User: How does a nanobody hold a surface where greasy side chains lie among acids, amines and amides, spread over a helix and a neighbouring loop and strand? My target is a PemK/MazF family toxin of a type II toxin-antitoxin system from Eubacteriales.

Target: MVGKVYLSVVEYYDSKTKTTRKKGRPVLVVAGPRNNDYTVLPISTIKRREHLDSDYDIPIETNIRAGLALSEECFIRTHKQTTVHMGALIKQKGDMKNDYPDLYLTALQKMEEFQRHIMDDAL

Starting nanobody: QVQLVESGGGSVQAGGSLRLSCAASGVTSRLIYTGWFRQAPGKQREFVAAILGLSGRTYYADSVKGRFTITRDNAKNTMYLQMDSLKPEDTAVYYCNAMVYAGRYYYPKYWGQGTQVTVSS

Predicted structure:
Amino acid sequence: MVGKVYLSVVEYYDSKTKTTRKKGRPVLVVAGPRNNDYTVLPISTIKRREHLDSDYDIPIETNIRAGLALSEECFIRTHKQTTVHMGALIKQKGDMKNDYPDLYLTALQKMEEFQRHIMDDAL
Amino acid sequence: QVQLVESGGGSVQAGGSLRLSCAASGVTSRLIYTGWFRQAPGKQREFVAAILGLSGRTYYADSVKGRFTITRDNAKNTMYLQMDSLKPEDTAVYYCNAMVYAGRYYYPKYWGQGTQVTVSS
């Protein structure tokens, strides 16, 4: 699980339809299991440029995107780690840790950098 | 200008050990990772081991876990790869590398020229 990209079930509120909906969203698994949960980094398209974090959103290059079966320009959001239940990880899309070590190590470094920033703020 | 120079390669019998060194100079940008790749004849360059620039945590390819140890001496700007329990399959040119933050969305990699490791059966 760790180091792999999975399609994960996520819920979101659709403000246009005013309903809660479900969709698959790619995630990079970075830790777990811990009590059947995994720590993940979201992989997302960022359509509104003001939402892009130039420090912590890591672009996925075109050749790597193709190898992970990702069809649109997308970013690893290394500052938005979250927890998912193992049952939400529905399909493996690729193995970033083994097949794309440069990207994987970059994501881990930026995630650690952000966590130190959190500690600096909290202290 | 970043320069990486490998040393310590050579020939050894299966089961033997070698220690590779990688001396770095000119690294002024913040380091993402430094590590080792290898390329056997007729094969693509493959990842071996890395040290994360911030934490110093290590990461190994599955094929070398438990046999290889990567370390870094920050005072000397030198990285080492201790290779134990060597197998003929480890025969390759070994390259050290470094990846740095050089700007927003600019993560250049730098490579050494390589050092040959030959493991005889």

Model: It has to cover the greasy patches without burying polar groups unpartnered. The structures and binding changes described here are all computed, not measured. Numbering is sequential along each chain rather than by an antibody scheme.

User: Could swapping the binder's isoleucine 32 to leucine cost it some grip?

Model: Yes, the predicted grip loosens sharply. Ile32, in CDR1, rests against the target's helical Thr106 and Gln109, whereas the variant cannot be placed reliably. The two side chains are the same size, so branching probably matters.

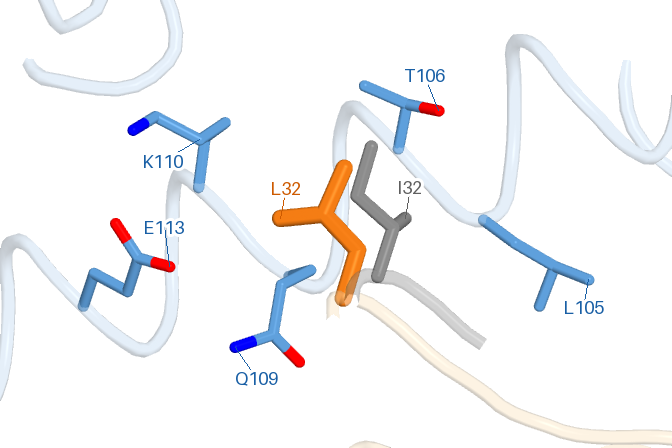
Isoleucine 32 to leucine near target Thr106 and Gln109, with the old side chain gray, the new one orange and target residues blue. Each close-up shows one of several predicted models, with close polar atoms joined by dashes; the text follows the consensus of the predictions, so the two can differ.

User: Is that swap worth pursuing alongside tyrosine 59 to lysine?

Model: No, predicted binding is far worse, with no dependable pose. Tyr59, in CDR2, lies against target Lys97 and Leu105 and hydrogen-bonds to the Lys97 backbone. Lysine might be repelled there, but the leucine swap is already very damaging alone.

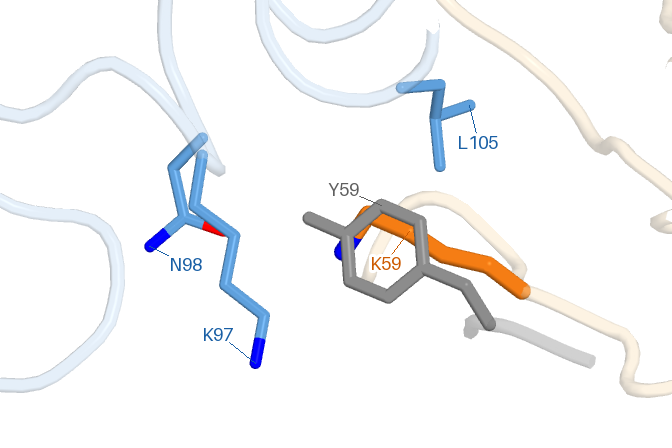
Tyrosine 59 to lysine near target Lys97, Asn98 and Leu105.

User: Would tyrosine 33 to aspartate bind any differently from the running best?

Model: Yes, far more weakly in the prediction. Tyr33, in CDR1, covers target Asp102 and Leu105 and hydrogen-bonds to that aspartate. The variant's placement is uncertain, but it plausibly suffers from losing the ring and setting acid against acid.

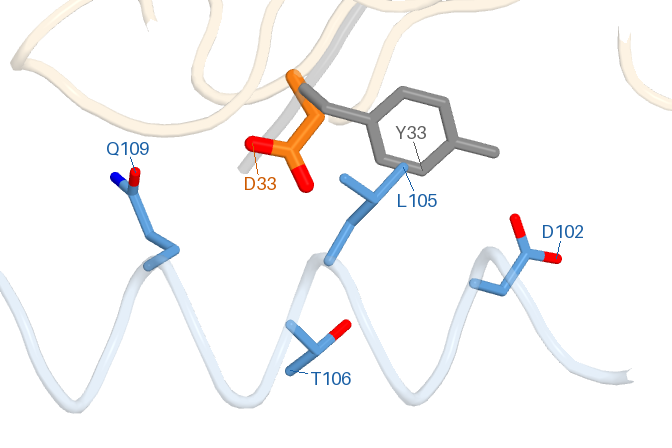
Tyrosine 33 to aspartate, laid onto the earlier pose, near target Asp102 and Leu105.

User: What is the expected affinity change for isoleucine 32 to methionine?

Model: A predicted decrease, though milder than with leucine. No trustworthy pose emerges, but a flexible chain may fit target Thr106 and Gln109 less snugly than isoleucine does.

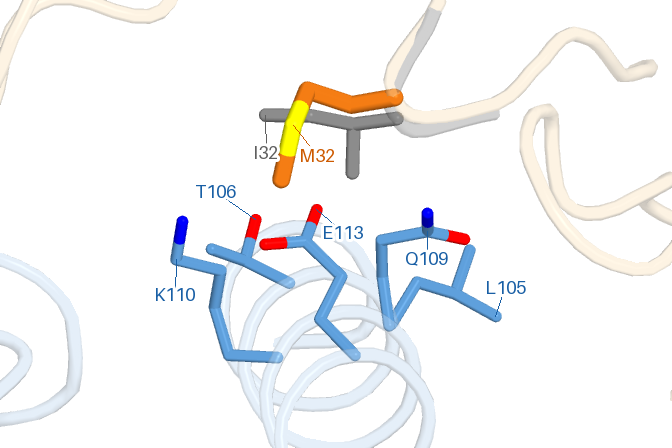
Isoleucine 32 to methionine near target Thr106 and Gln109.

User: Is the tyrosine 59 to aspartate variant predicted to bind more strongly?

Model: No, far more weakly, and its modelled position is unreliable. Aspartate is probably too short and too polar to replace the ring against target Lys97 and Leu105, despite the nearby positive charge.

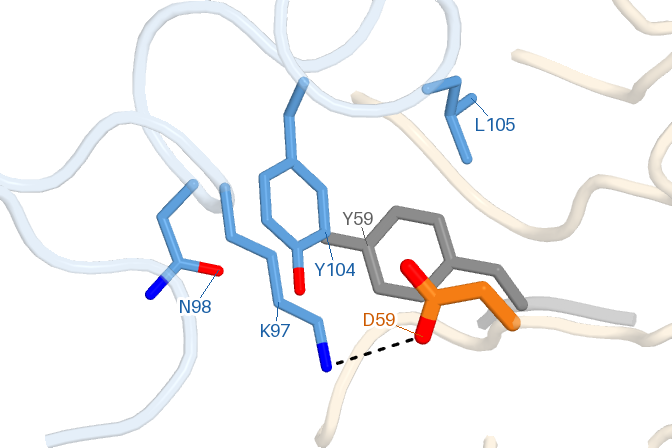
Tyrosine 59 to aspartate near target Lys97 and Leu105.

User: Could tyrosine 33 to isoleucine, with tyrosine 105 to histidine, loosen the grip?

Model: Yes, the computed grip loosens greatly, leaving no credible pose. The binder's Tyr105, in CDR3, lies on target Leu52, Ser54 and Pro59, while its Tyr33 sits on the helix. Both patches receive smaller side chains, and either swap could be responsible.

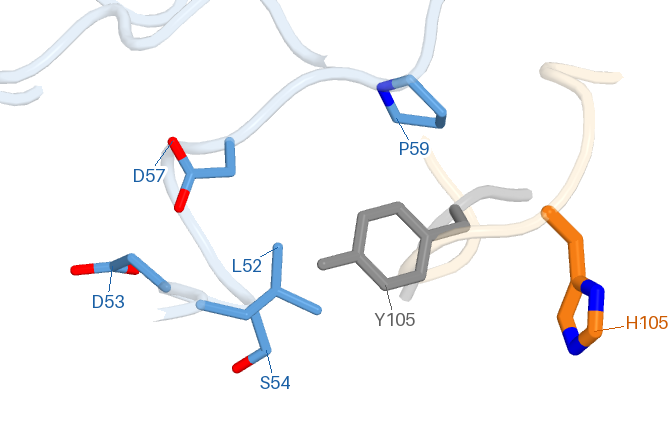
Tyrosine 105 to histidine near target Leu52, Ser54 and Pro59.

User: Is leucine 31 to glutamine worth pursuing?

Model: No, it is predicted to bind worse. Leu31, in CDR1, only grazes target Gln109, and the variant has no settled pose, so the contacts don't explain the loss.

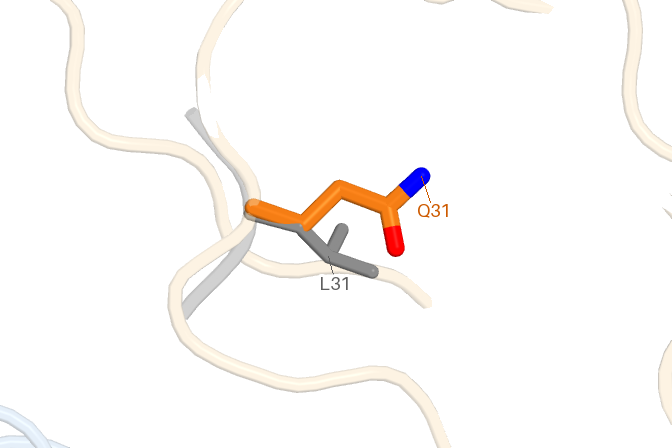
Leucine 31 to glutamine, with no target residue close enough to draw.

User: Would glycine 53 to serine make any difference?

Model: Yes, predicted binding is far stronger, and this variant replaces the starting design as the running best. Either residue at this CDR2 position merely brushes target Gln109.

Elsewhere, binder Phe47 gains contact with target Leu105, and binder Tyr101 gains hydrogen bonds to target Asp55 and the Ser54 backbone. Meanwhile the binder's Tyr33 and Ser55 lose their hydrogen bonds to target Asp102 and Glu112 respectively, and its Met99 eases off Asp102. Serine may act indirectly, restricting the loop and reseating the binder.

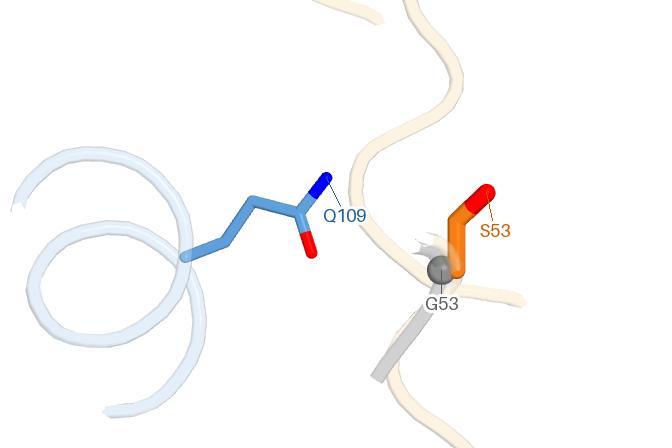
Glycine 53 to serine near target Gln109.

User: What affinity change is expected from arginine 104 to lysine with tyrosine 105 to phenylalanine?

Model: A predicted increase, so both CDR3 swaps are carried forward. Binder residue 104 hardly meets target Ser54 before or after. Phe105 keeps the tyrosine's contacts with target Leu52, Asp53, Ser54, Asp57 and Pro59 and adds Phe75, although a backbone hydrogen bond to Ser54 disappears. A greasier ring may suit this patch, but neither swap is tested alone.

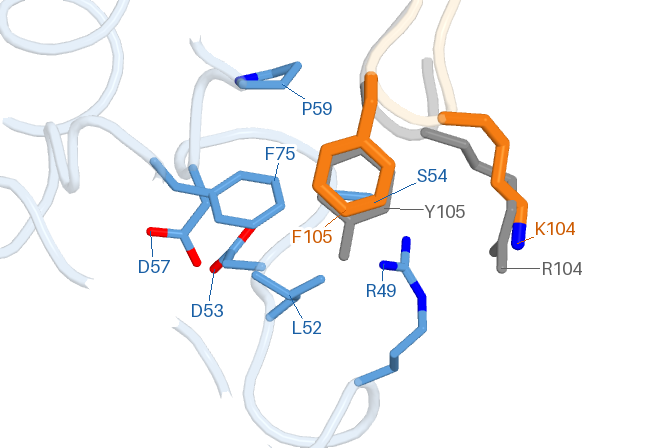
Arginine 104 to lysine and tyrosine 105 to phenylalanine near target Leu52, Ser54, Pro59 and Phe75.

User: Is tyrosine 107 to valine predicted to strengthen binding?

Model: No, modelled binding is much weaker. Tyr107, in CDR3, spans target Ile58 and Pro59 on the strand and Thr106 on the helix. Valine is probably too short to bridge them, though the variant cannot be positioned with confidence.

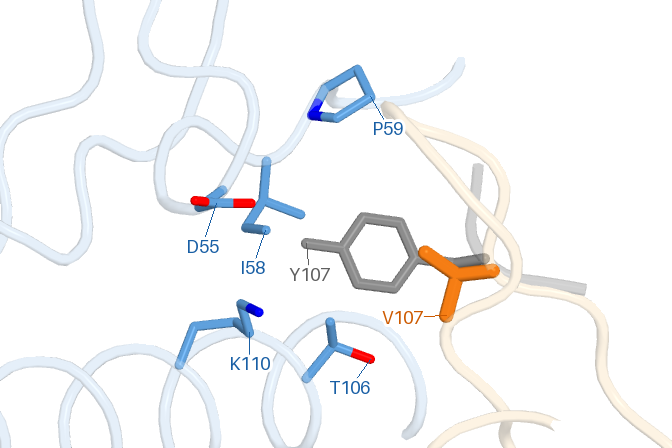
Tyrosine 107 to valine near target Ile58, Pro59 and Thr106.

User: Could tyrosine 59 to aspartate, with phenylalanine 105 to isoleucine, cost some grip?

Model: Yes, a great deal of predicted grip, and the pose becomes uncertain. The binder gives up its rings against target Lys97 and Leu105 and against the patch around Pro59. The aspartate is very harmful alone in the starting design, so isoleucine's share is unknown.

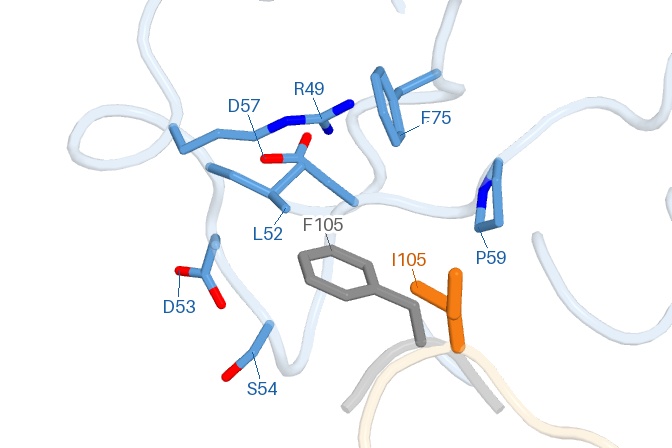
Phenylalanine 105 to isoleucine near target Leu52, Pro59 and Phe75.

User: Is tyrosine 33 to phenylalanine worth pursuing?

Model: Not for binding, which is predicted to be about the same, so tyrosine stays. Both rings cover target Asp102 and Leu105. Tyr33 makes no hydrogen bond to the target in this running best, which may be why its hydroxyl is dispensable.

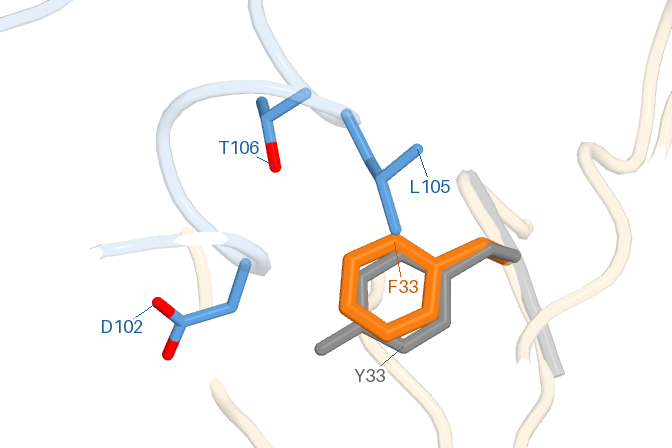
Tyrosine 33 to phenylalanine near target Asp102 and Leu105.

User: Would tyrosine 33 to glycine bind any differently?

Model: Yes, it is computed to bind far more weakly, without a convincing pose. Glycine has no side chain to cover target Asp102 and Leu105, and it may also slacken the loop.

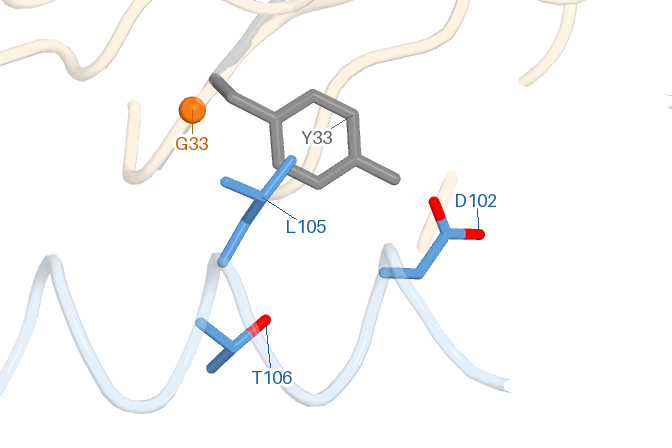
Tyrosine 33 to glycine near target Asp102 and Leu105.

User: What is the expected affinity change for methionine 99 to asparagine?

Model: None to speak of is predicted, so the running best stands. Met99, in CDR3, skims target Asp102 and Thr106, while asparagine hydrogen-bonds to both. Those bonds may only repay the cost of stripping water from the polar groups.

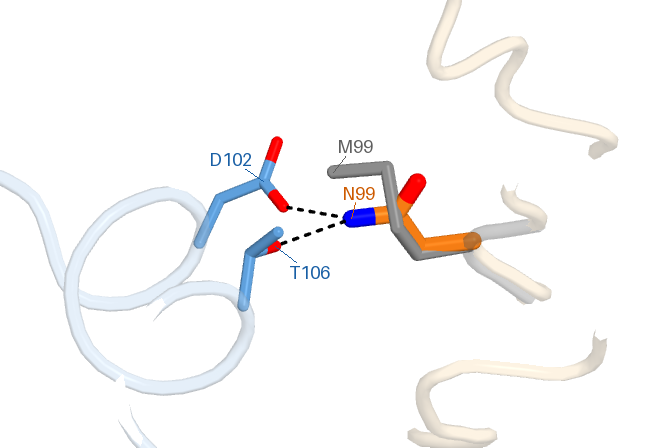
Methionine 99 to asparagine near target Asp102 and Thr106.

User: Is the methionine 99 to lysine variant predicted to bind more strongly?

Model: Yes, modelled binding strengthens, making this the running best. Lysine turns methionine's glancing contacts into close ones, with a salt bridge to target Asp102 and a hydrogen bond to Thr106. Binder Ser53 also gains a backbone hydrogen bond to target Gln109. Since asparagine's hydrogen bonds bring no gain, charge and reach probably make the difference.

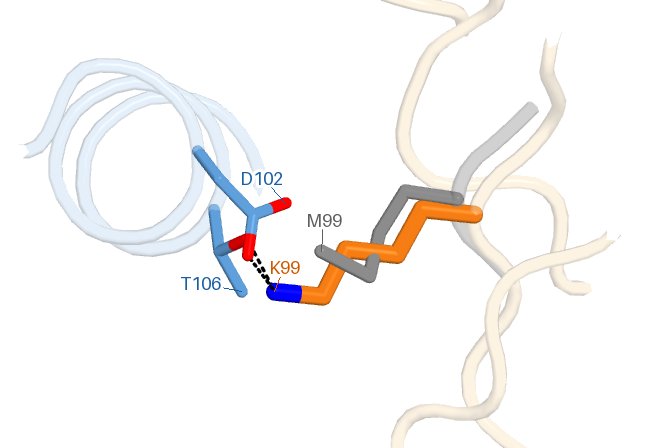
Methionine 99 to lysine near target Asp102 and Thr106.

User: Could serine 53 to lysine, with tyrosine 59 to phenylalanine, loosen the grip?

Model: No, the predicted grip stays about as before, and neither swap is kept. Lys53 loses the backbone hydrogen bond to target Gln109. Phe59 still lies against target Lys97 and Leu105 but lacks tyrosine's hydrogen bonds to Asn98 and the Lys97 backbone. The ring may matter more than its hydroxyl, although the swaps could offset each other.

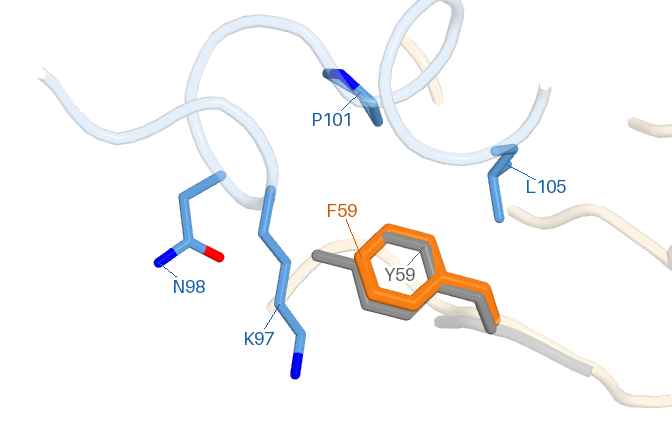
Tyrosine 59 to phenylalanine near target Lys97, Asn98 and Leu105.

User: Which design comes out best overall?

Model: The one combining glycine 53 to serine, methionine 99 to lysine, arginine 104 to lysine and tyrosine 105 to phenylalanine. It is predicted to bind far better than the start, with a confidently modelled interface.

Final nanobody: QVQLVESGGGSVQAGGSLRLSCAASGVTSRLIYTGWFRQAPGKQREFVAAILSLSGRTYYADSVKGRFTITRDNAKNTMYLQMDSLKPEDTAVYYCNAKVYAGKFYYPKYWGQGTQVTVSS

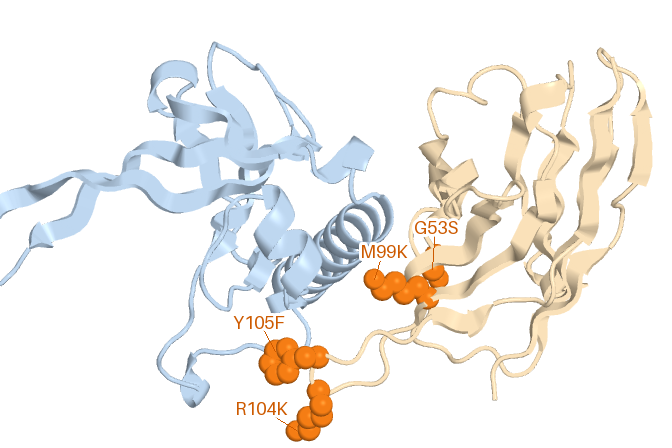
The final complex, with the target pale blue, the binder pale orange and side chains that differ from the start as orange spheres.

User: So what does this target want from a binder?

Model: The predictions favor aromatic rings at binder positions 33 and 59 around target Leu105, at 107 beside target Thr106, and at 105 over target Leu52, Pro59 and Phe75, though position 105 is only ever changed alongside another. They also favor isoleucine at 32 against the helix, leucine at 31, and serine over glycine at 53, probably for loop shape. Target Asp102 appears best met by positive charge, with binder Lys99 joining Lys109.

The predictions argue against replacing those rings with small or acidic side chains, against treating leucine or methionine as equivalent to Ile32, and against assuming that an extra hydrogen bond means tighter binding.